An aspartate near the start of a helix marks the binding site on this non-specific serine/threonine protein kinase from Peptoniphilus. It lies in a run of acidic residues, next to a largely hydrophobic patch on another helix. The binder is a 124-residue nanobody. Nothing here is measured: every structure and every effect on binding is predicted.

Target sequence: MKVIKLNIPKEPQFFSSVRLLTSGLLMSYQLDFDQIEDVKAAVNEGLNIAMKHDCSLDIDLEYRISEEKVEIEISGFCPNVTDETSEETELAKTIINCLVDESRIEEDKLQLIINLV

Starting nanobody: QVQLQESGGGLVQAGGSLRLSCAASEHIFNNYGLGWFRQAPGKEREFVAAIGRSGDSTYYADSVKGRFTISRDNAKRTQYLQMSSLKPEDTAVYYCAAALYARMLLNPLLIDYWGQGTQVTVSS

Here is the predicted structure of the unmutated complex.
Amino acid sequence: MKVIKLNIPKEPQFFSSVRLLTSGLLMSYQLDFDQIEDVKAAVNEGLNIAMKHDCSLDIDLEYRISEEKVEIEISGFCPNVTDETSEETELAKTIINCLVDESRIEEDKLQLIINLV
Amino acid sequence: QVQLQESGGGLVQAGGSLRLSCAASEHIFNNYGLGWFRQAPGKEREFVAAIGRSGDSTYYADSVKGRFTISRDNAKRTQYLQMSSLKPEDTAVYYCAAALYARMLLNPLLIDYWGQGTQVTVSS
Repeated sequence: MKVIKLNIPKEPQFFSSVRLLTSGLLMSYQLDFDQIEDVKAAVNEGLNIAMKHDCSLDIDLEYRISEEKVEIEISGFCPNVTDETSEETELAKTIINCLVDESRIEEDKLQLIINLV
Repeated sequence: QVQLQESGGGLVQAGGSLRLSCAASEHIFNNYGLGWFRQAPGKEREFVAAIGRSGDSTYYADSVKGRFTISRDNAKRTQYLQMSSLKPEDTAVYYCAAALYARMLLNPLLIDYWGQGTQVTVSS
């Protein structure tokens, strides 16, 4: 299993760097262009949700890649992320869940799972 | 102005074949994934097939796998649904659909554009 970690400030100008990294990490696996674009969109939605939270100044991303799956964790959320949220946030969660094989929020993190097999 | 326009529906005997077409505007065709939904009388609109913007990814409802094929023709800015081995339960209004990302086409609530529909009737 390979682990790649990234820390960025909570500033939109760094989102393109995250998308480029995600593309680069996924290009060598059994994913086609449309699938990689779906994952990049899910990550971008996760970053947009994290930007609405003031509990931290940074976002941490961790990519865990095995032969069977890619896991992506995005942090920077407030601890009570399950509280009532805006309609925009609920739509973003619905979109994320559609774009990847599995998504969930635990404590202050968003976890994305993409199956390779 | 019409963003998606279906054609090719009609009456066909069970076991027969039919090809549906959906012409899309340049903007939609170049920037969106495309797909098909269907709705039988008294039933909910259900997913049939989808194809990603690049054409690499395709998705099918279990009920049509192996019988239906979705494709894109870039020269004509048209997607096609080739339907084979048609059954009476395939009778429905078929709708062309567009969404930004391929997997969003699986959820009717995430569709950005709908066509007006074309009737397919399969007689026994």

Numbering is sequential along each chain and follows no antibody scheme. The aspartate, target Asp34, initially forms hydrogen bonds with Ser54, Asp56 and Ser57 in the nanobody's CDR2 loop. From CDR3, Tyr101, Arg103 and Leu110 cover the region around target Ala41, Ile95, Cys98 and Leu99. All substitutions are in the nanobody, and each mutant is compared with the parent sequence, the best design up to that point.

## Mutant 1

With aspartate 56 to arginine and serine 57 to asparagine in place, the binder is predicted to underperform the parent sequence. Both original CDR2 residues contact target Asp32 and Asp34, and the mutant has no reliable modelled position. Adding positive charge beside these acids is evidently not enough, perhaps because asparagine cannot reproduce the serine's hydrogen bond to Asp32.

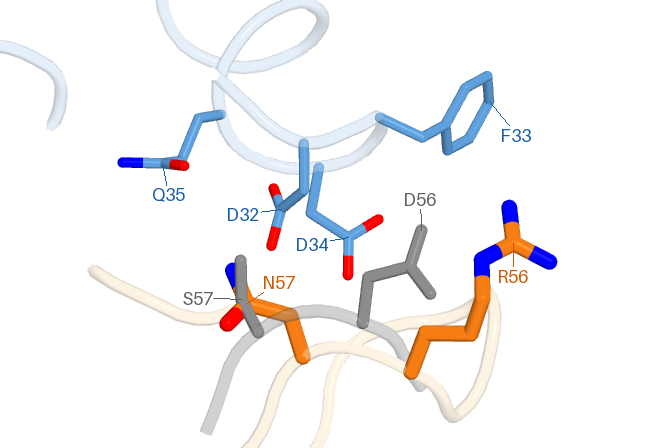
Aspartate 56 to arginine and serine 57 to asparagine, with old side chains gray, new ones orange, and target Asp32 to Gln35 blue. Each close-up shows one of several predicted models, with close polar atoms joined by dashes; only those that persist from model to model count as bonds in the text.

## Mutant 2

By the model's reckoning, the mutant with tyrosine 101 to valine and arginine 103 to glycine is a far weaker binder than the parent sequence. In the parent's CDR3, Tyr101 rests against target Ala41 and Leu99. Arg103 hydrogen-bonds to the backbone of target Cys98 and Val100 and forms a salt bridge with target Asp101. The mutant cannot be placed with confidence, and its shorter residues probably fail to reach these partners.

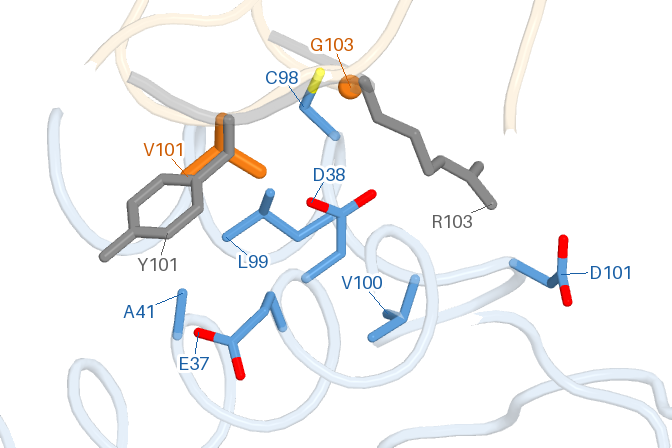
Tyrosine 101 to valine and arginine 103 to glycine, laid onto the parent's pose near target Ala41, Leu99 and Asp101.

## Mutant 3

The aspartate 56 to isoleucine mutant is predicted to associate more readily than the parent sequence. Ile56 still lies against target Asp32, although the backbone hydrogen bond to target Asp34 is lost. Removing a negative charge beside these carboxylates probably relieves repulsion. The substitution is carried forward.

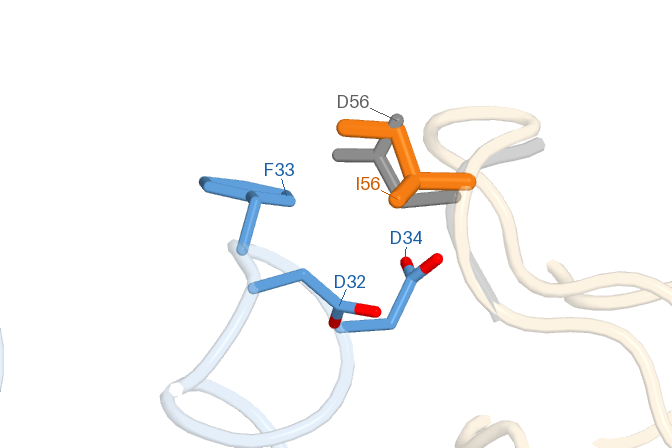
Aspartate 56 to isoleucine beside target Asp32, Phe33 and Asp34.

## Mutant 4

For serine 54 to aspartate, predicted binding is much lower. Ser54 sits against target Phe33 and hydrogen-bonds to target Asp34 through both backbone and side chain, whereas the mutant finds no convincing fit. The likely cause is that a hydroxyl donor gives way to a carboxylate, which repels Asp34.

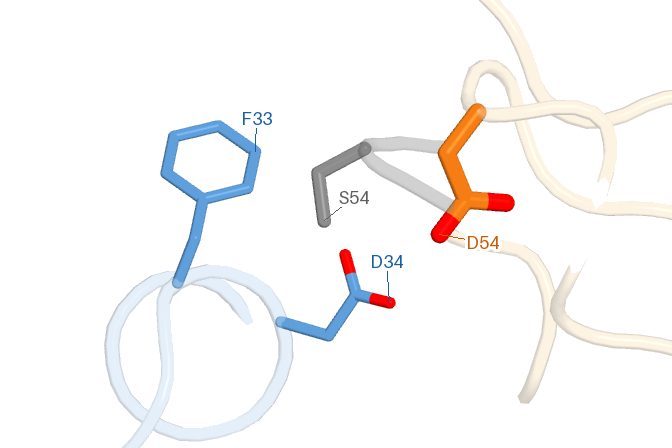
Serine 54 to aspartate beside target Phe33 and Asp34.

## Mutant 5

With serine 54 to leucine and tyrosine 101 to phenylalanine in place, the binder is expected to fall far short of the parent sequence. No dependable complex emerges. Phenylalanine could in principle preserve the ring's contacts with target Glu37, Ala41 and Leu99, but leucine has no hydroxyl to offer target Asp34. Position 54 is thus the likelier cause, though it is not isolated here.

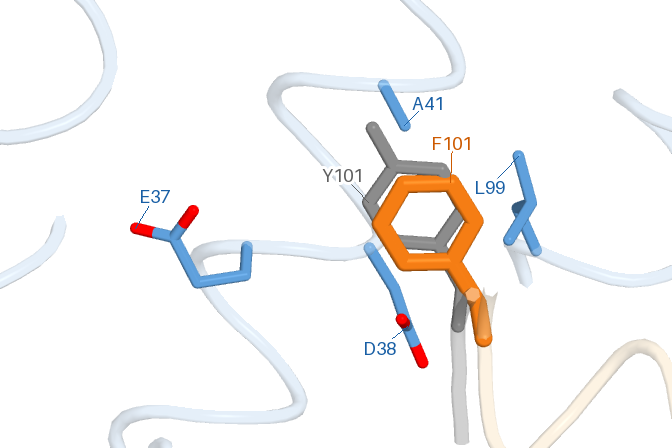
Tyrosine 101 to phenylalanine near target Glu37, Ala41 and Leu99.

## Mutant 6

The model rates the mutant with arginine 53 to lysine and serine 57 to leucine a much weaker binder than the parent sequence. Its placement is uncertain. Arg53 makes a backbone hydrogen bond to target Asp34, which lysine might retain. Leucine, however, removes the Ser57 hydroxyl that bonds to target Asp32, and plausibly crowds this polar spot.

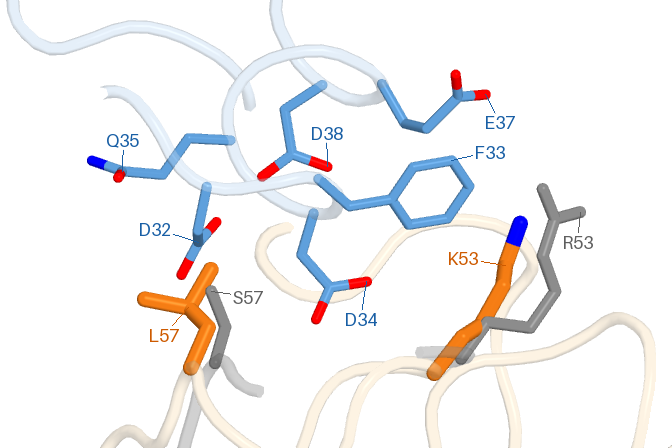
Arginine 53 to lysine and serine 57 to leucine near target Asp32, Phe33 and Asp34.

## Mutant 7

The mutant combining serine 54 to asparagine, arginine 103 to glycine and leucine 110 to isoleucine is predicted to associate far less readily than the parent sequence. It alters the serine that bonds to target Asp34, removes the salt-bridge partner of target Asp101, and reshapes the side chain covering target Thr94, Ile95 and Cys98. With both loops changed and no clear binding mode, the loss cannot be apportioned.

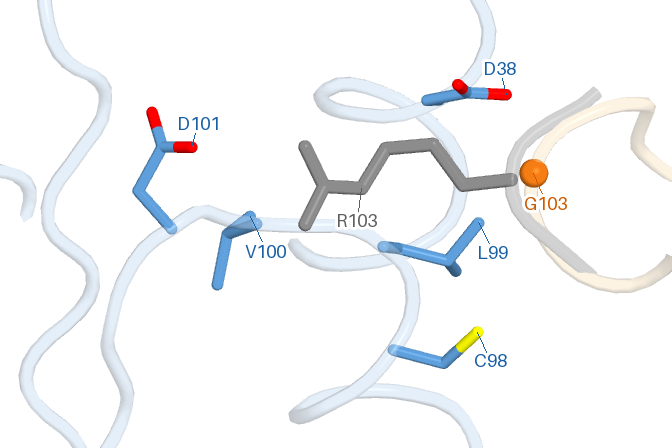
Arginine 103 to glycine, laid onto the parent's pose near target Asp38, Cys98, Val100 and Asp101.

## Mutant 8

For isoleucine 56 to arginine with tyrosine 101 to histidine, computed binding is higher. Arg56 stays against target Asp32, where a positive charge should be welcome. His101 keeps the tyrosine's contacts with target Glu37, Ala41 and Leu99 and adds a hydrogen bond to target Asp38.

Either change may offset the losses elsewhere: binder Ser57 and Ala102 give up backbone hydrogen bonds to target Asp34 and Asp38, respectively, and Arg103 no longer leans on Asp38. Both substitutions are carried forward. The tolerance for Arg56 suggests that Asn57 is the liability in mutant 1.

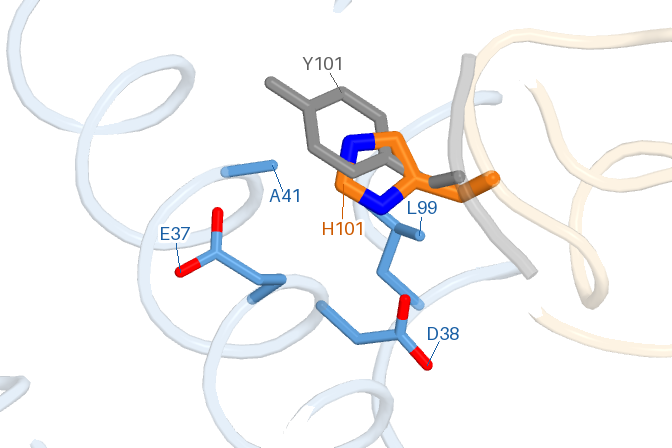
Tyrosine 101 to histidine among target Glu37, Asp38, Ala41 and Leu99.

## Mutant 9

With histidine 101 to leucine and asparagine 107 to serine in place, the modelled binder greatly underperforms the parent sequence. It adopts no trustworthy orientation. Leucine lacks both the ring of His101 and its ability to hydrogen-bond to target Asp38. Since Asn107 in CDR3 only grazes target Thr94 and Cys98, position 101 is the more probable source of the loss.

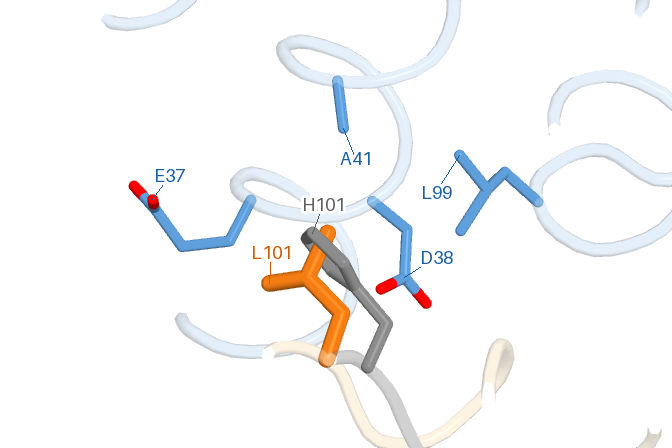
Histidine 101 to leucine near target Glu37, Asp38, Ala41 and Leu99.

## Mutant 10

By the model's reckoning, the mutant with arginine 56 to glycine, histidine 101 to tyrosine and methionine 104 to leucine is a stronger binder than the parent sequence. Gly56 only brushes target Asp32 and Asp34, and the restored Tyr101 keeps the ring contacts without the hydrogen bond to target Asp38. Leu104 lies against target Cys98 and Leu99, where methionine meets Ile95 and Leu99.

Nearby, binder Ala102 and Arg103 gain backbone hydrogen bonds to target Asp38, and Arg103 trades packing against Cys98 for packing against Asp38. CDR3 may therefore be better seated, although no single substitution can be credited. All three are carried forward.

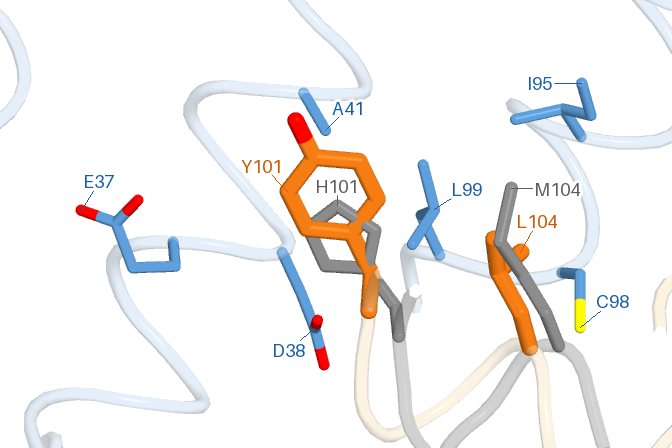
Histidine 101 to tyrosine and methionine 104 to leucine near target Asp38, Ile95, Cys98 and Leu99.

## Mutant 11

The mutant with glycine 55 to leucine, serine 57 to methionine and alanine 102 to serine is expected to associate much less readily than the parent sequence. Its contacts cannot be assigned reliably. In the parent, Gly55 skims target Asp34 and Ser57 bonds to target Asp32, so bulky nonpolar replacements may disrupt the fit of CDR2. Ala102 binds target Asp38 through its backbone, leaving the effect of serine there unclear.

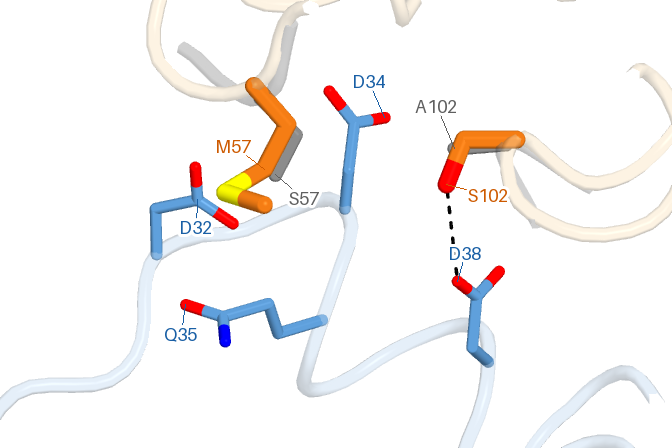
Serine 57 to methionine and alanine 102 to serine near target Asp32, Asp34 and Asp38.

## Mutant 12

For serine 54 to arginine, tyrosine 101 to leucine and alanine 102 to serine together, predicted binding is far lower. The model settles on no firm arrangement. The mutant gives up the hydroxyl that engages target Asp34 and the ring over target Ala41 and Leu99. Either loss could matter, as could the change beside target Asp38.

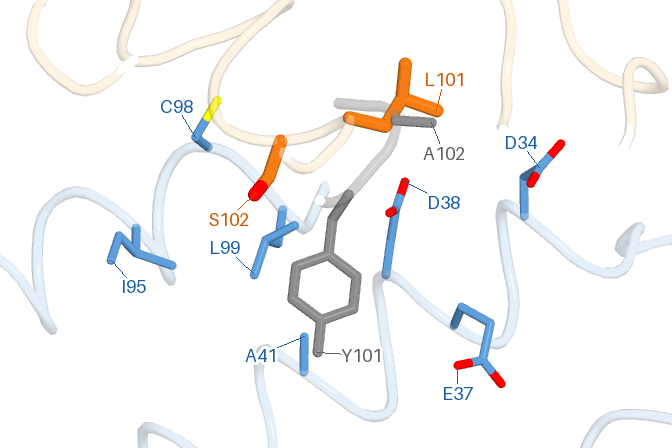
Tyrosine 101 to leucine and alanine 102 to serine, laid onto the parent's pose near target Asp38, Ala41 and Leu99.

## Mutant 13

With serine 54 to threonine and serine 57 to aspartate in place, the binder is predicted to trail the parent sequence by a wide margin. No credible complex results. Threonine keeps a hydroxyl but adds a methyl group near target Phe33, while Asp57 would bring negative charge against target Asp32 and Asp34. Crowding and repulsion are both plausible.

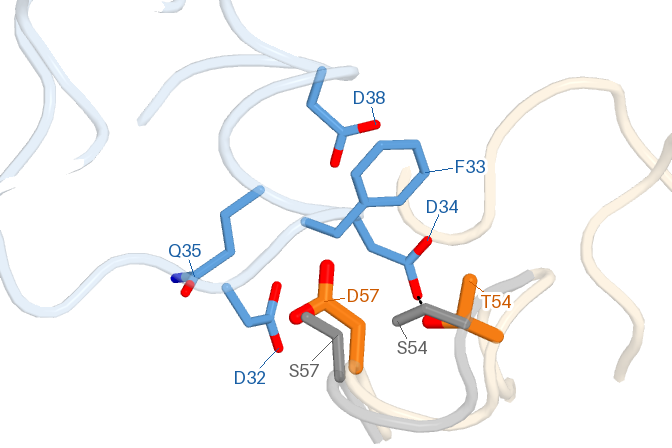
Serine 54 to threonine and serine 57 to aspartate beside target Asp32, Phe33 and Asp34.

## Mutant 14

The model judges the glycine 56 to histidine mutant about as good a binder as the parent sequence. His56 rests against target Asp32, which glycine scarcely reaches, so extra packing here seems to add little. The parent keeps Gly56.

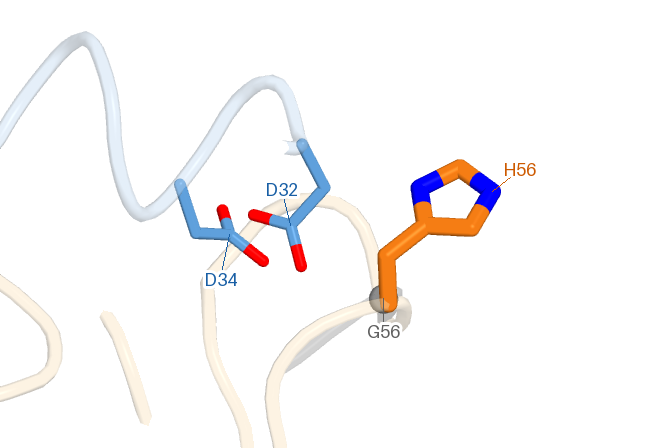
Glycine 56 to histidine beside target Asp32 and Asp34.

## Mutant 15

The mutant with serine 54 to arginine and serine 57 to tyrosine is predicted to associate far less readily than the parent sequence. Arg54 lies against target Phe33 and Asp34 and keeps the backbone hydrogen bond, but the side-chain bond to Asp34 disappears. Tyr57 touches target Asp34 and Gln35 without hydrogen-bonding to Asp32, and binder Leu104 loses its contact with target Cys98. Bulk appears to be a poor replacement for the serines' hydrogen bonds.

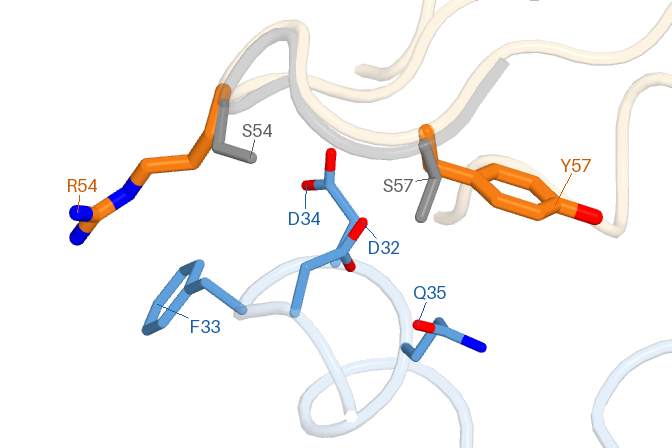
Serine 54 to arginine and serine 57 to tyrosine beside target Asp32, Phe33, Asp34 and Gln35.

## What the predictions favor

Mutant 10 is the best design overall and is predicted to bind far better than the starting nanobody, with moderate confidence in its modelled interface. Its net substitutions are aspartate 56 to glycine and methionine 104 to leucine.

Final nanobody: QVQLQESGGGLVQAGGSLRLSCAASEHIFNNYGLGWFRQAPGKEREFVAAIGRSGGSTYYADSVKGRFTISRDNAKRTQYLQMSSLKPEDTAVYYCAAALYARLLLNPLLIDYWGQGTQVTVSS

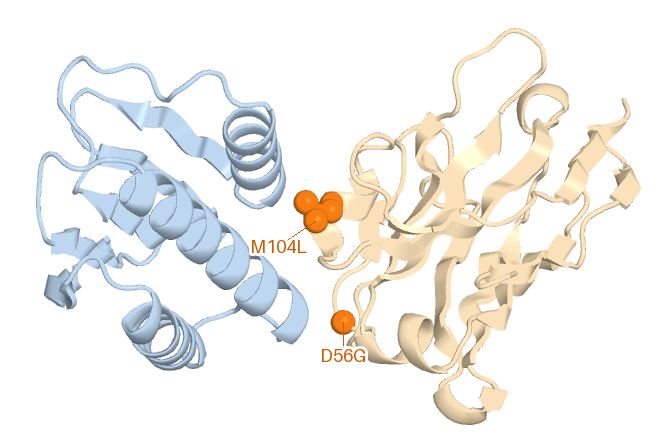
The final complex, with the target pale blue, the binder pale orange, and side chains that differ from the start as orange spheres.

In CDR2, the predictions favor small hydrogen-bond donors, Ser54 and Ser57, against target Asp32 and Asp34. Every mutant that replaces either fares worse, although only serine 54 to aspartate is tested alone. Binder position 56 is permissive, accommodating isoleucine, arginine, glycine or histidine in place of the original acid.

In CDR3, they favor an aromatic ring with a polar group, tyrosine or histidine, at position 101 over target Ala41 and Leu99. The best design also has Arg103 reaching target Asp101 and the neighboring backbone, a loop backbone that hydrogen-bonds to target Asp38, and leucines at 104 and 110 on the patch formed by target Ile95, Cys98 and Leu99. These preferences rest on combined substitutions and modelled contacts, so they are less certain individually.

The predictions argue against acidic residues in CDR2 facing the target's aspartates, bulky replacements for Ser54 or Ser57, aliphatic residues at binder position 101, and removal of the Arg103 side chain.